Scientist: Let's start with the sequences.
Target, RimJ/RimL family protein N-acetyltransferase from Bacteria, possibly one domain of it: MRRSREEADELLDRNRGIIDETGLGLYALELKTTEEAIGFCGLTRTDLEPHLPDGTVEIGWRLAERFWGQGHVTEAAKALLIHAFDTLGLDEVVSFAVTTNVRSTSVMRRIGMRHDPVRDFNHPRVPDSHLALKRHVLYSISRSEWQALASRNS
Starting binder, an 86-residue minibinder: MSKEAKKKEKYDKIKAEFYDDFVEYAKLAREYKKSENKEEVREKRREVFERASKKFNKLTKKYSSSEIIAVLMDLTDEVLNKEEKQ

Co-folded model of the target and the binder:
């Protein structure tokens, strides 16, 4: 657990991101050896009422395609969850993606999030003319679920 | 102005605030491998992020964080992914 927090702190350089005063926003992901830009991963307050209470924190990412499938997102997302629960004191983090985005939902499962089908939603910013992209599955992890995962891995 | 036109105008305004920052970041990331002075490149990258973070904090007074972040995610695709597919 402390080793994971130290690894998270090394991955989350607040000087390498587009970050608000509360520590939320996008952190740049870079290769350790070359410092090549991989993409971004971050924590964002949502404004998706009535689907989610305003201020619900989502975790999300966007990577350059050549880095897909190499575990970079999973490592960074785990670091962000440690940061969210241990440093920022959040009670819950959610993530959501179009139903067909299996790369993202696979990451959500790997970092310990569980699908919450009651909160699946049609994303209001996707036009009705694009119905196939409108349905999103929602995954979540609470602080208590996070703590239970940490206990099992000790 | 239609609802769609107002939405596009907002999107374009946010994009205009950050586009050059993303282009500069991508350029500095490519230059890092070849640079004889890597600390200078790192410092320039820090300056880009400091500047972009100040813009982000200012813009959250006009737009929601999720609206801004959605545009930044699109810029990631446009600048970091498309340049690598040349």
């Amino acid at each position: 657990m402390r080793r994971s927090r130290e690894e998270a702190d090394e991955l989350l350089d607040r000087n390498r991101g587009i970050i608000d005063e509360t520590g939320l926003g996008l952190y740049a992901l870079e290769l350790k050896t070359t410092e090549e830009a991989i993409g971004f991963c971050g924590l964002t307050r949502t404004d998706l009422e009535p689907h989610l209470p305003d201020g619900t924190v989502e975790i999300g990412w966007r990577l350059a395609e050549r880095f897909w499938g190499q575990g970079h997102v999973t490592e960074a997302a785990k670091a962000l969850l440690i940061h969210a629960f241990d440093t920022l004191g959040l009670d819950e983090v959610v993530s959501f993606a179009v139903t067909t985005n299996v790369r993202s939902t696979s990451v959500m499962r790997r970092i310990g999030m569980r699908h919450d089908p009651v909160r699946d939603f049609n994303h209001p910013r996707v036009p009705d003319s694009h119905l196939a992209l409108k349905r999103h599955v929602l995954y979540s992890i609470s602080r208590s679920e996070w703590q239970a995962l940490a206990s099992r891995n000790s | 102005m239609s609802k769609e036109a107002k939405k596009k105008e907002k999107y374009d305004k946010i994009k205009a605030e950050f586009y050059d920052d993303f282009v500069e970041y991508a350029k500095l990331a490519r230059e890092y491998k070849k640079s004889e002075n890597k600390e200078e490149v790192r410092e320039k990258r820090r300056e880009v992020f400091e500047r972009a973070s100040k813009k982000f904090n200012k813009l959250t007074k006009k737009y929601s964080s999720s609206e801004i972040i959605a545009v930044l995610m699109d810029l990631t695709d446009e600048v970091l992914n498309k340049e690598e597919k040349q």
What does the site look like?

Colleague: It is mostly strands. Target residues Ile18, Leu26, Ala28 and Phe40 offer a greasy surface, and charges surround it: Glu30, Glu35 and Glu36 are acidic, Arg16 and Arg62 basic. The binder covers this with three helices. Both the complexes and the verdicts on binding come from a computational model, not from experiments.

Scientist: The first step is L72A. What happens at that position?

Colleague: L72A is predicted to be deleterious, so the working design stays as it is. Leu72, on helix 3, packs against the target's Ile18 and Leu26. Ala72 keeps only a faint contact with Leu26. The likely reason is size: alanine is too small to fill the space against these greasy residues.

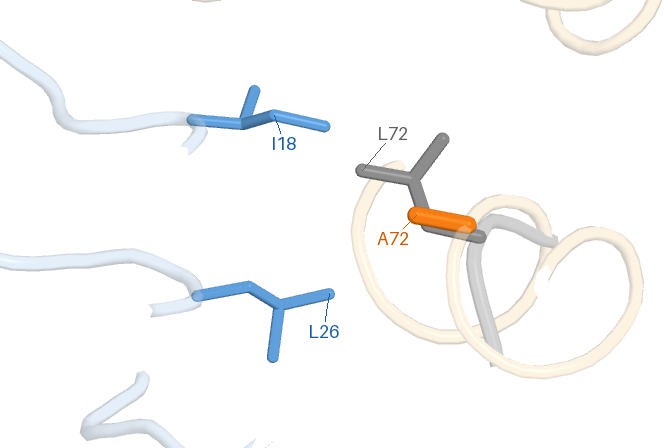
Close-up of L72A, with the old side chain in gray, the new one in orange and the target's Ile18 and Leu26 in blue. In every panel, a dashed line is a polar contact in that particular model; the text counts only contacts that most of the models share.

Scientist: Next, Y25M + N57M + D77Q, made together.

Colleague: The trio is strongly disfavored by the calculation and is dropped. In the working design, Tyr25 hydrogen-bonds to target Glu30 and packs on Ala37 and Phe40, Asn57 bonds to the backbone of Glu21, and Asp77 forms a salt bridge with Arg62. The model can't place the variant with confidence, so there are no new contacts to compare. All three mutations remove polar or charged groups, which may matter, but the blame can't be divided.

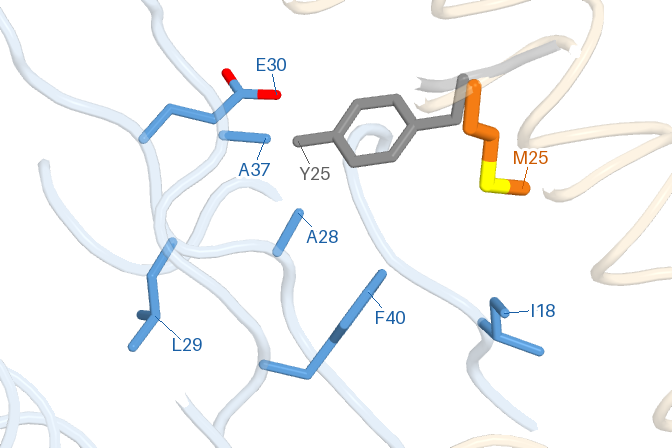
Close-up of Y25M, laid onto the earlier design's pose, with the target's Ile18, Ala28, Leu29, Glu30, Ala37 and Phe40.

Scientist: And R45M alone?

Colleague: A large predicted loss, so it isn't kept. Arg45, on helix 2, forms salt bridges with target Glu30 and Glu35 and also bonds to Glu35's backbone. With Met45 the predicted placement is no longer trustworthy. Methionine has no charge to offer two acidic residues, which probably accounts for much of the loss.

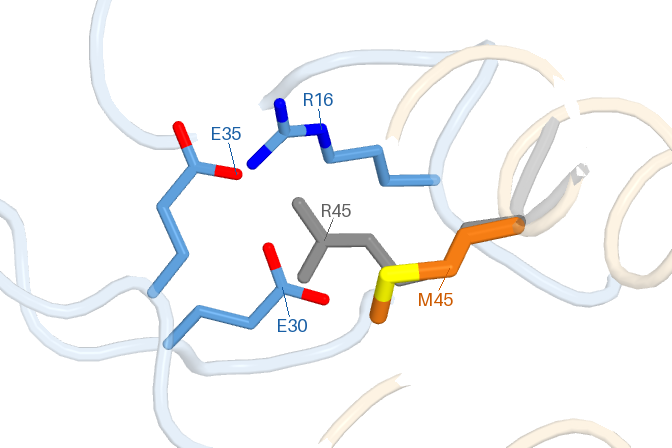
Close-up of R45M, laid onto the earlier design's pose, with the target's Arg16, Glu30 and Glu35.

Scientist: Then K33A + A52P + L72V.

Colleague: This combination is computed to be highly unfavorable, and the working design is unchanged. Lys33 pairs with target Glu36, Ala52 packs on Ile18, and Leu72 touches Ile18 and Leu26. None of these contacts can be read reliably in the variant. Proline often disrupts a helix, so A52P is a suspect, but nothing here isolates it.

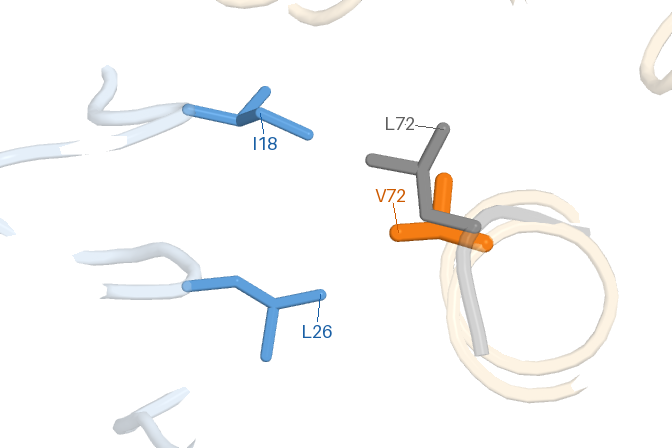
Close-up of L72V, with the target's Ile18 and Leu26.

Scientist: What about K33D + R45F + F56K?

Colleague: It is predicted to be very harmful and goes no further. Lys33 and Arg45 both face acidic target residues, while Phe56 packs on Ile18, Ile19, Asp20 and Gly25. The mutations put a negative charge near Glu36, take the charge from position 45 and swap an aromatic ring for lysine. Each looks like a poor match, but the model gives no dependable pose and the three can't be separated.

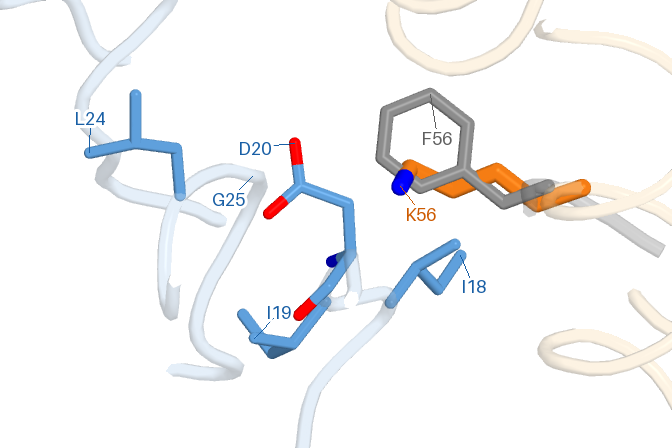
Close-up of F56K, laid onto the earlier design's pose, with the target's Ile18, Ile19, Asp20, Leu24 and Gly25.

Scientist: Y19K is the next mutation.

Colleague: Y19K is predicted to be beneficial, and it joins the working design. Neither Tyr19 nor Lys19, on helix 1, has a steady contact with the target. Elsewhere, the binder's Asp74 gains a salt bridge with target Arg62, while Tyr25 no longer packs on Glu30. How a change at position 19 brings this about isn't clear from the contacts.

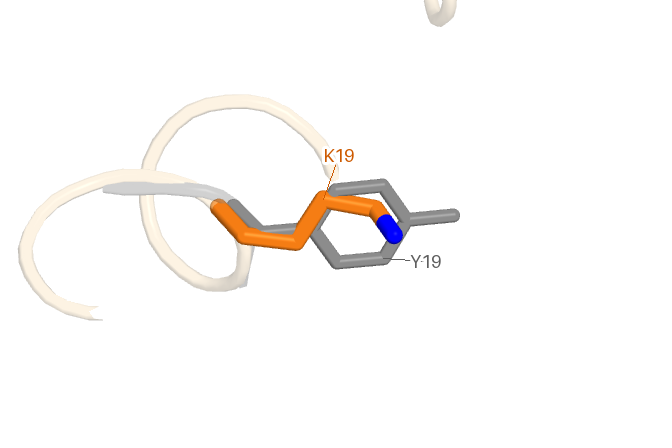
Close-up of Y19K, where no target residue is close enough to be drawn.

Scientist: With Lys19 in place, how does D74R do?

Colleague: It is strongly disfavored by the calculation, so Asp74 stays. Asp74 pairs with target Arg62; Arg74 has no steady contact at all. Two positive charges would tend to repel, which fits the loss. Nearby, Met73 loses its backbone hydrogen bond to Arg62, and Leu80 loses its packing on Ala37.

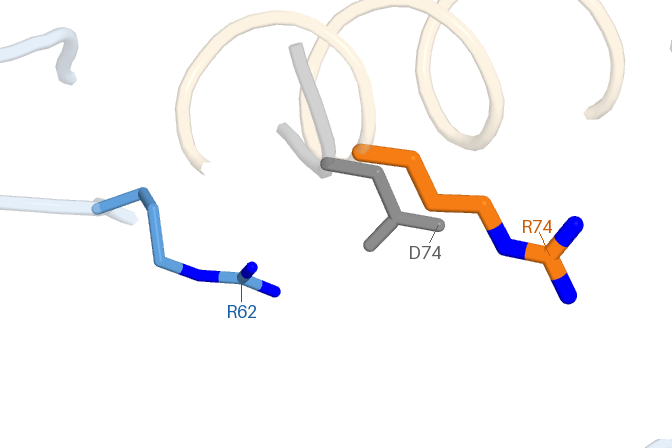
Close-up of D74R, with the target's Arg62.

Scientist: N81E?

Colleague: A predicted loss, so Asn81 remains. On helix 3, Asn81 packs on target Ala64, and its side chain bonds to the backbone of Glu65. Glu81 does neither steadily, perhaps because its negative charge is unwelcome near Glu65. The Asp74–Arg62 salt bridge goes too, and new packing on Asn15 by the binder's Arg46 and Phe49 doesn't make up for it.

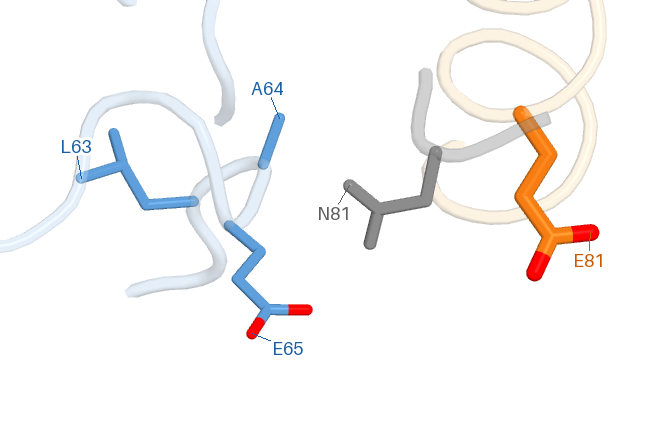
Close-up of N81E, with the target's Leu63, Ala64 and Glu65.

Scientist: Now L80F.

Colleague: L80F is computed to be very unfavorable and is set aside. Leu80 packs on target Ala37 and makes a backbone hydrogen bond to Arg66. Phe80 reaches more of the target, touching Ala37, Gly39 and Phe40, but that backbone bond is gone. So are Asp74's salt bridge with Arg62 and Asn81's packing on Ala64. The larger ring may be disturbing its neighbors.

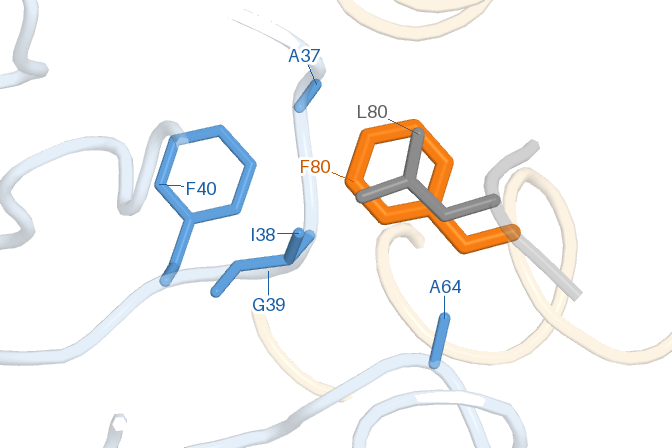
Close-up of L80F, with the target's Ala37, Ile38, Gly39, Phe40 and Ala64.

Scientist: F49M, on helix 2?

Colleague: It is predicted to be harmful, and Phe49 is kept. Phe49 packs on target Gly17, Ile18, Ala28 and Phe40. Met49 holds most of these and adds Arg16, but loses Ala28. Losing the aromatic ring may weaken the packing. Ser66's bond to Arg125 and Asp74's salt bridge with Arg62 also disappear.

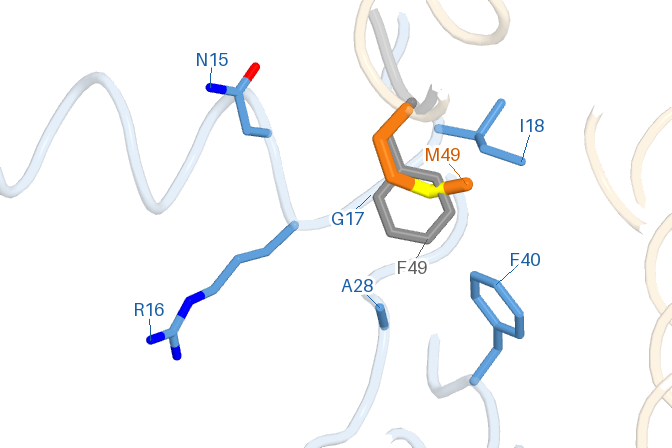
Close-up of F49M, with the target's Asn15, Arg16, Gly17, Ile18, Ala28 and Phe40.

Scientist: R45M comes up again, this time with Lys19 present.

Colleague: Again there is a large predicted loss, and Arg45 stays. This time the contacts can be read: both salt bridges are gone, and Met45 only grazes target Glu30. Tyr25 also loses its hydrogen bond to Glu30, and Arg42 no longer packs on Glu35. An uncharged side chain seems a poor fit among so many charges.

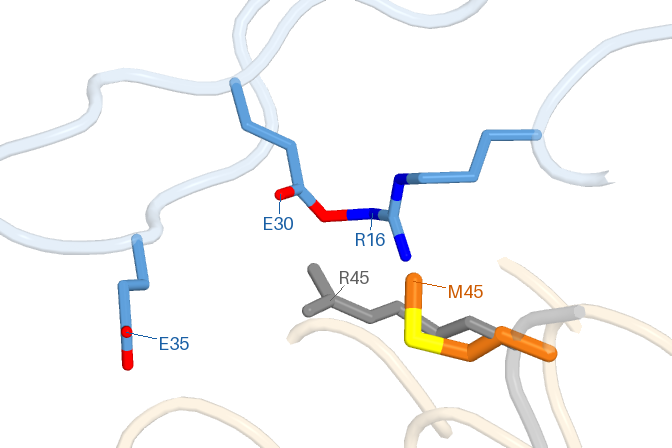
Close-up of R45M on the design carrying Lys19, with the target's Arg16, Glu30 and Glu35.

Scientist: F56W + D77E + L80Y, as a set?

Colleague: The set is predicted to be highly deleterious and is rejected. Phe56 packs on Ile18 and its neighbors, Asp77 pairs with Arg62, and Leu80 sits by Ala37. F56W and D77E keep the general chemistry while adding bulk, and L80Y adds a ring, so size may be the trouble. Without a confident pose, that remains a guess, and no single mutation can be blamed.

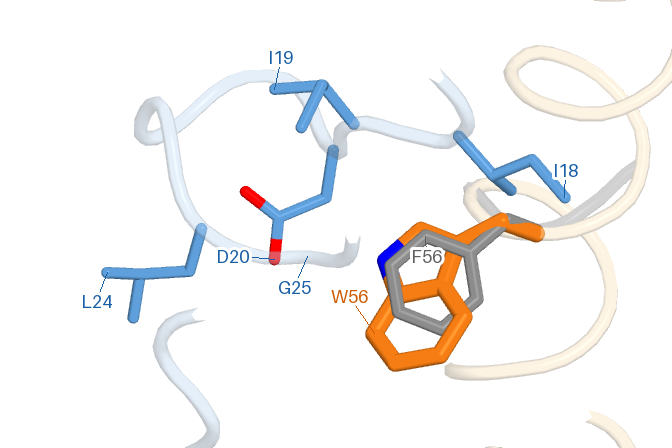
Close-up of F56W, laid onto the earlier design's pose, with the target's Ile18, Ile19, Asp20, Leu24 and Gly25.

Scientist: And R45E, which reverses the charge at 45?

Colleague: R45E is favored by the calculation and becomes part of the working design. Arg45's salt bridges with Glu30 and Glu35 are lost, but Glu45 forms one with target Arg16, as opposite charges would suggest. Around it, Lys38 now pairs with Glu35, and Tyr25 hydrogen-bonds to Arg16 instead of Glu30. One blemish is that the binder's Arg42 sits close to Arg16, like charge near like.

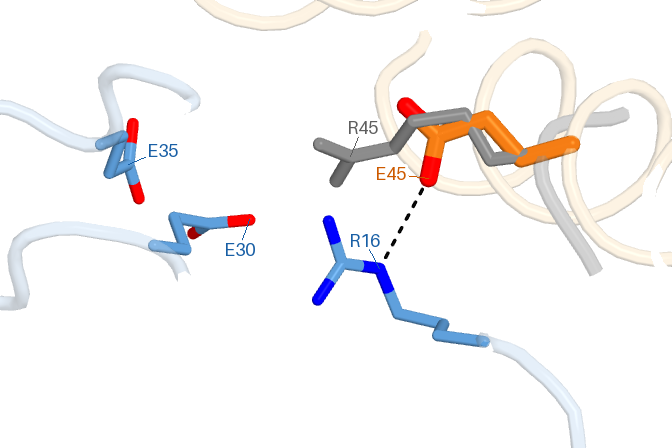
Close-up of R45E, with the target's Arg16, Glu30 and Glu35.

Scientist: L80F returns, now alongside Glu45.

Colleague: Here it is predicted to be neutral, so the working design keeps Leu80. Before the change, Leu80 has only its backbone hydrogen bond to target Arg66. Phe80 keeps that bond and packs on Ala37, while Asn57 loses its bond to the backbone of Ile19. The same mutation was far more costly before R45E. The contacts don't fully explain why, though this time the bond to Arg66 survives.

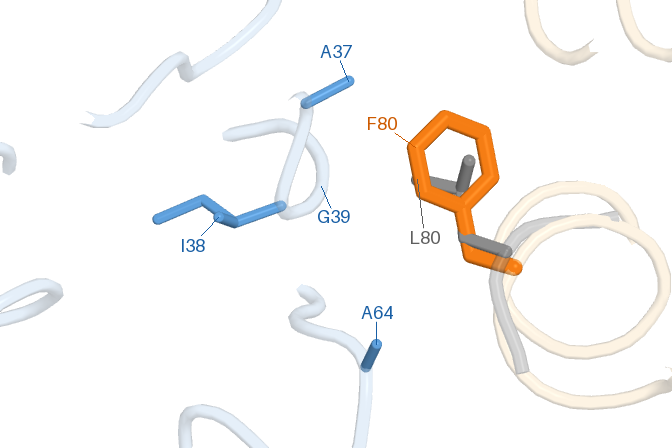
Close-up of L80F on the design carrying Glu45, with the target's Ala37, Ile38, Gly39 and Ala64.

Scientist: Next comes K27R + K33R + T60S.

Colleague: Together they are predicted to be helpful, and all three are carried forward. Only position 33 touches the target. Lys33 packs on Glu36, whereas Arg33 packs on Glu35 and Glu36 and its side chain bonds to the backbone of Thr34. Arginine keeps the positive charge that suits this acidic stretch. That makes K33R a plausible contributor, but it isn't tested alone.

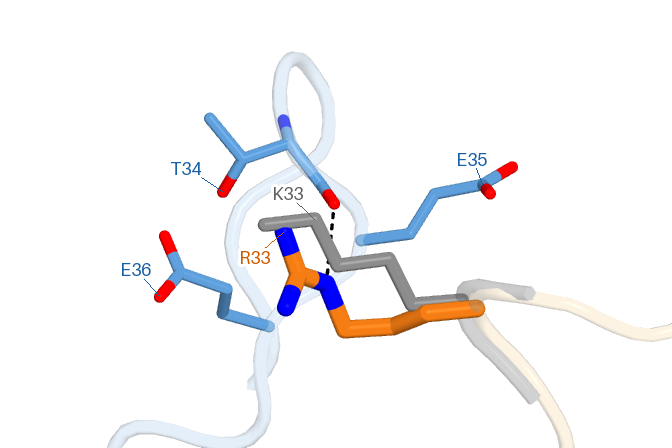
Close-up of K33R, with the target's Thr34, Glu35 and Glu36.

Scientist: And S53D?

Colleague: S53D is computed to be severely unfavorable, so Ser53 stays. This small residue on helix 2 hydrogen-bonds to the backbone of target Gly17 and Ile19. Aspartate is larger and negatively charged, which may not suit so close a fit. The model finds no reliable pose for it, so the contacts can't confirm that.

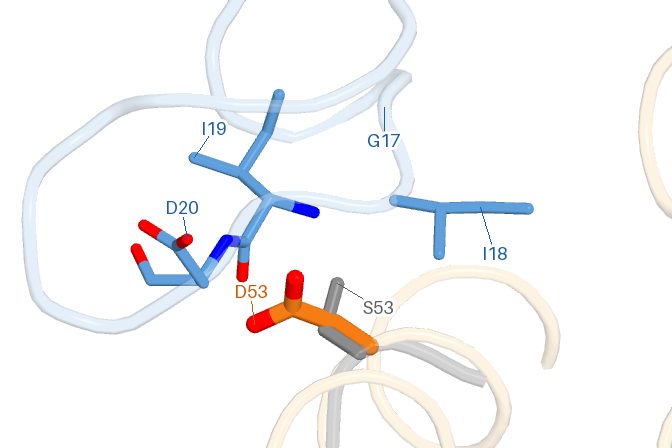
Close-up of S53D, laid onto the earlier design's pose, with the target's Gly17, Ile18, Ile19 and Asp20.

Scientist: Where does that leave the best design?

Colleague: It is the starting binder plus Y19K + R45E + K27R + K33R + T60S, with a large predicted gain over the start.
Best design: MSKEAKKKEKYDKIKAEFKDDFVEYARLAREYRKSENKEEVREKEREVFERASKKFNKLSKKYSSSEIIAVLMDLTDEVLNKEEKQ

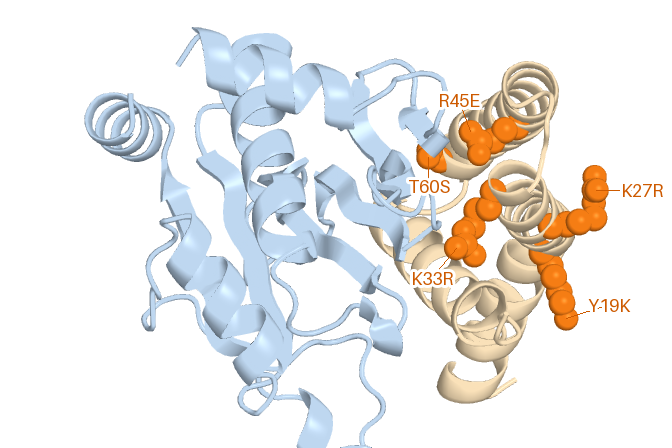
The whole final complex, with the target in pale blue, the binder in pale orange and the side chains that differ from the start as orange spheres.

Scientist: So what does this target want from a binder?

Colleague: The predictions favor a greasy core ringed by matched charges. In the core, Phe49 and Leu72 cover Ile18 and its neighbors; trimming Leu72 to alanine or trading Phe49 for methionine is disfavored. Phe22 and Phe56 pack there too, though Phe22 is never varied and Phe56 changes only in groups.

Around the rim, position 45 wants a charge. Glutamate facing Arg16 does better than arginine facing Glu30 and Glu35, and methionine fails twice. Position 74 should stay acidic to meet Arg62. Position 33 probably wants a positive charge beside Glu35 and Glu36, though it is only ever changed in company.

Where the binder meets the target's backbone, small or neutral polar residues are favored: Ser53 at Gly17 and Ile19, Asn81 at Glu65. An acidic replacement is disfavored at both. At position 80, leucine is the safer choice, since phenylalanine ranges from very harmful to neutral depending on the rest of the design. Tyr25, Ala52, Asn57 and Asp77 all make contacts worth keeping, but their mutations come only in groups, so their separate worth is unsettled. Position 19 is a reminder that a residue without steady target contact can still shift the prediction.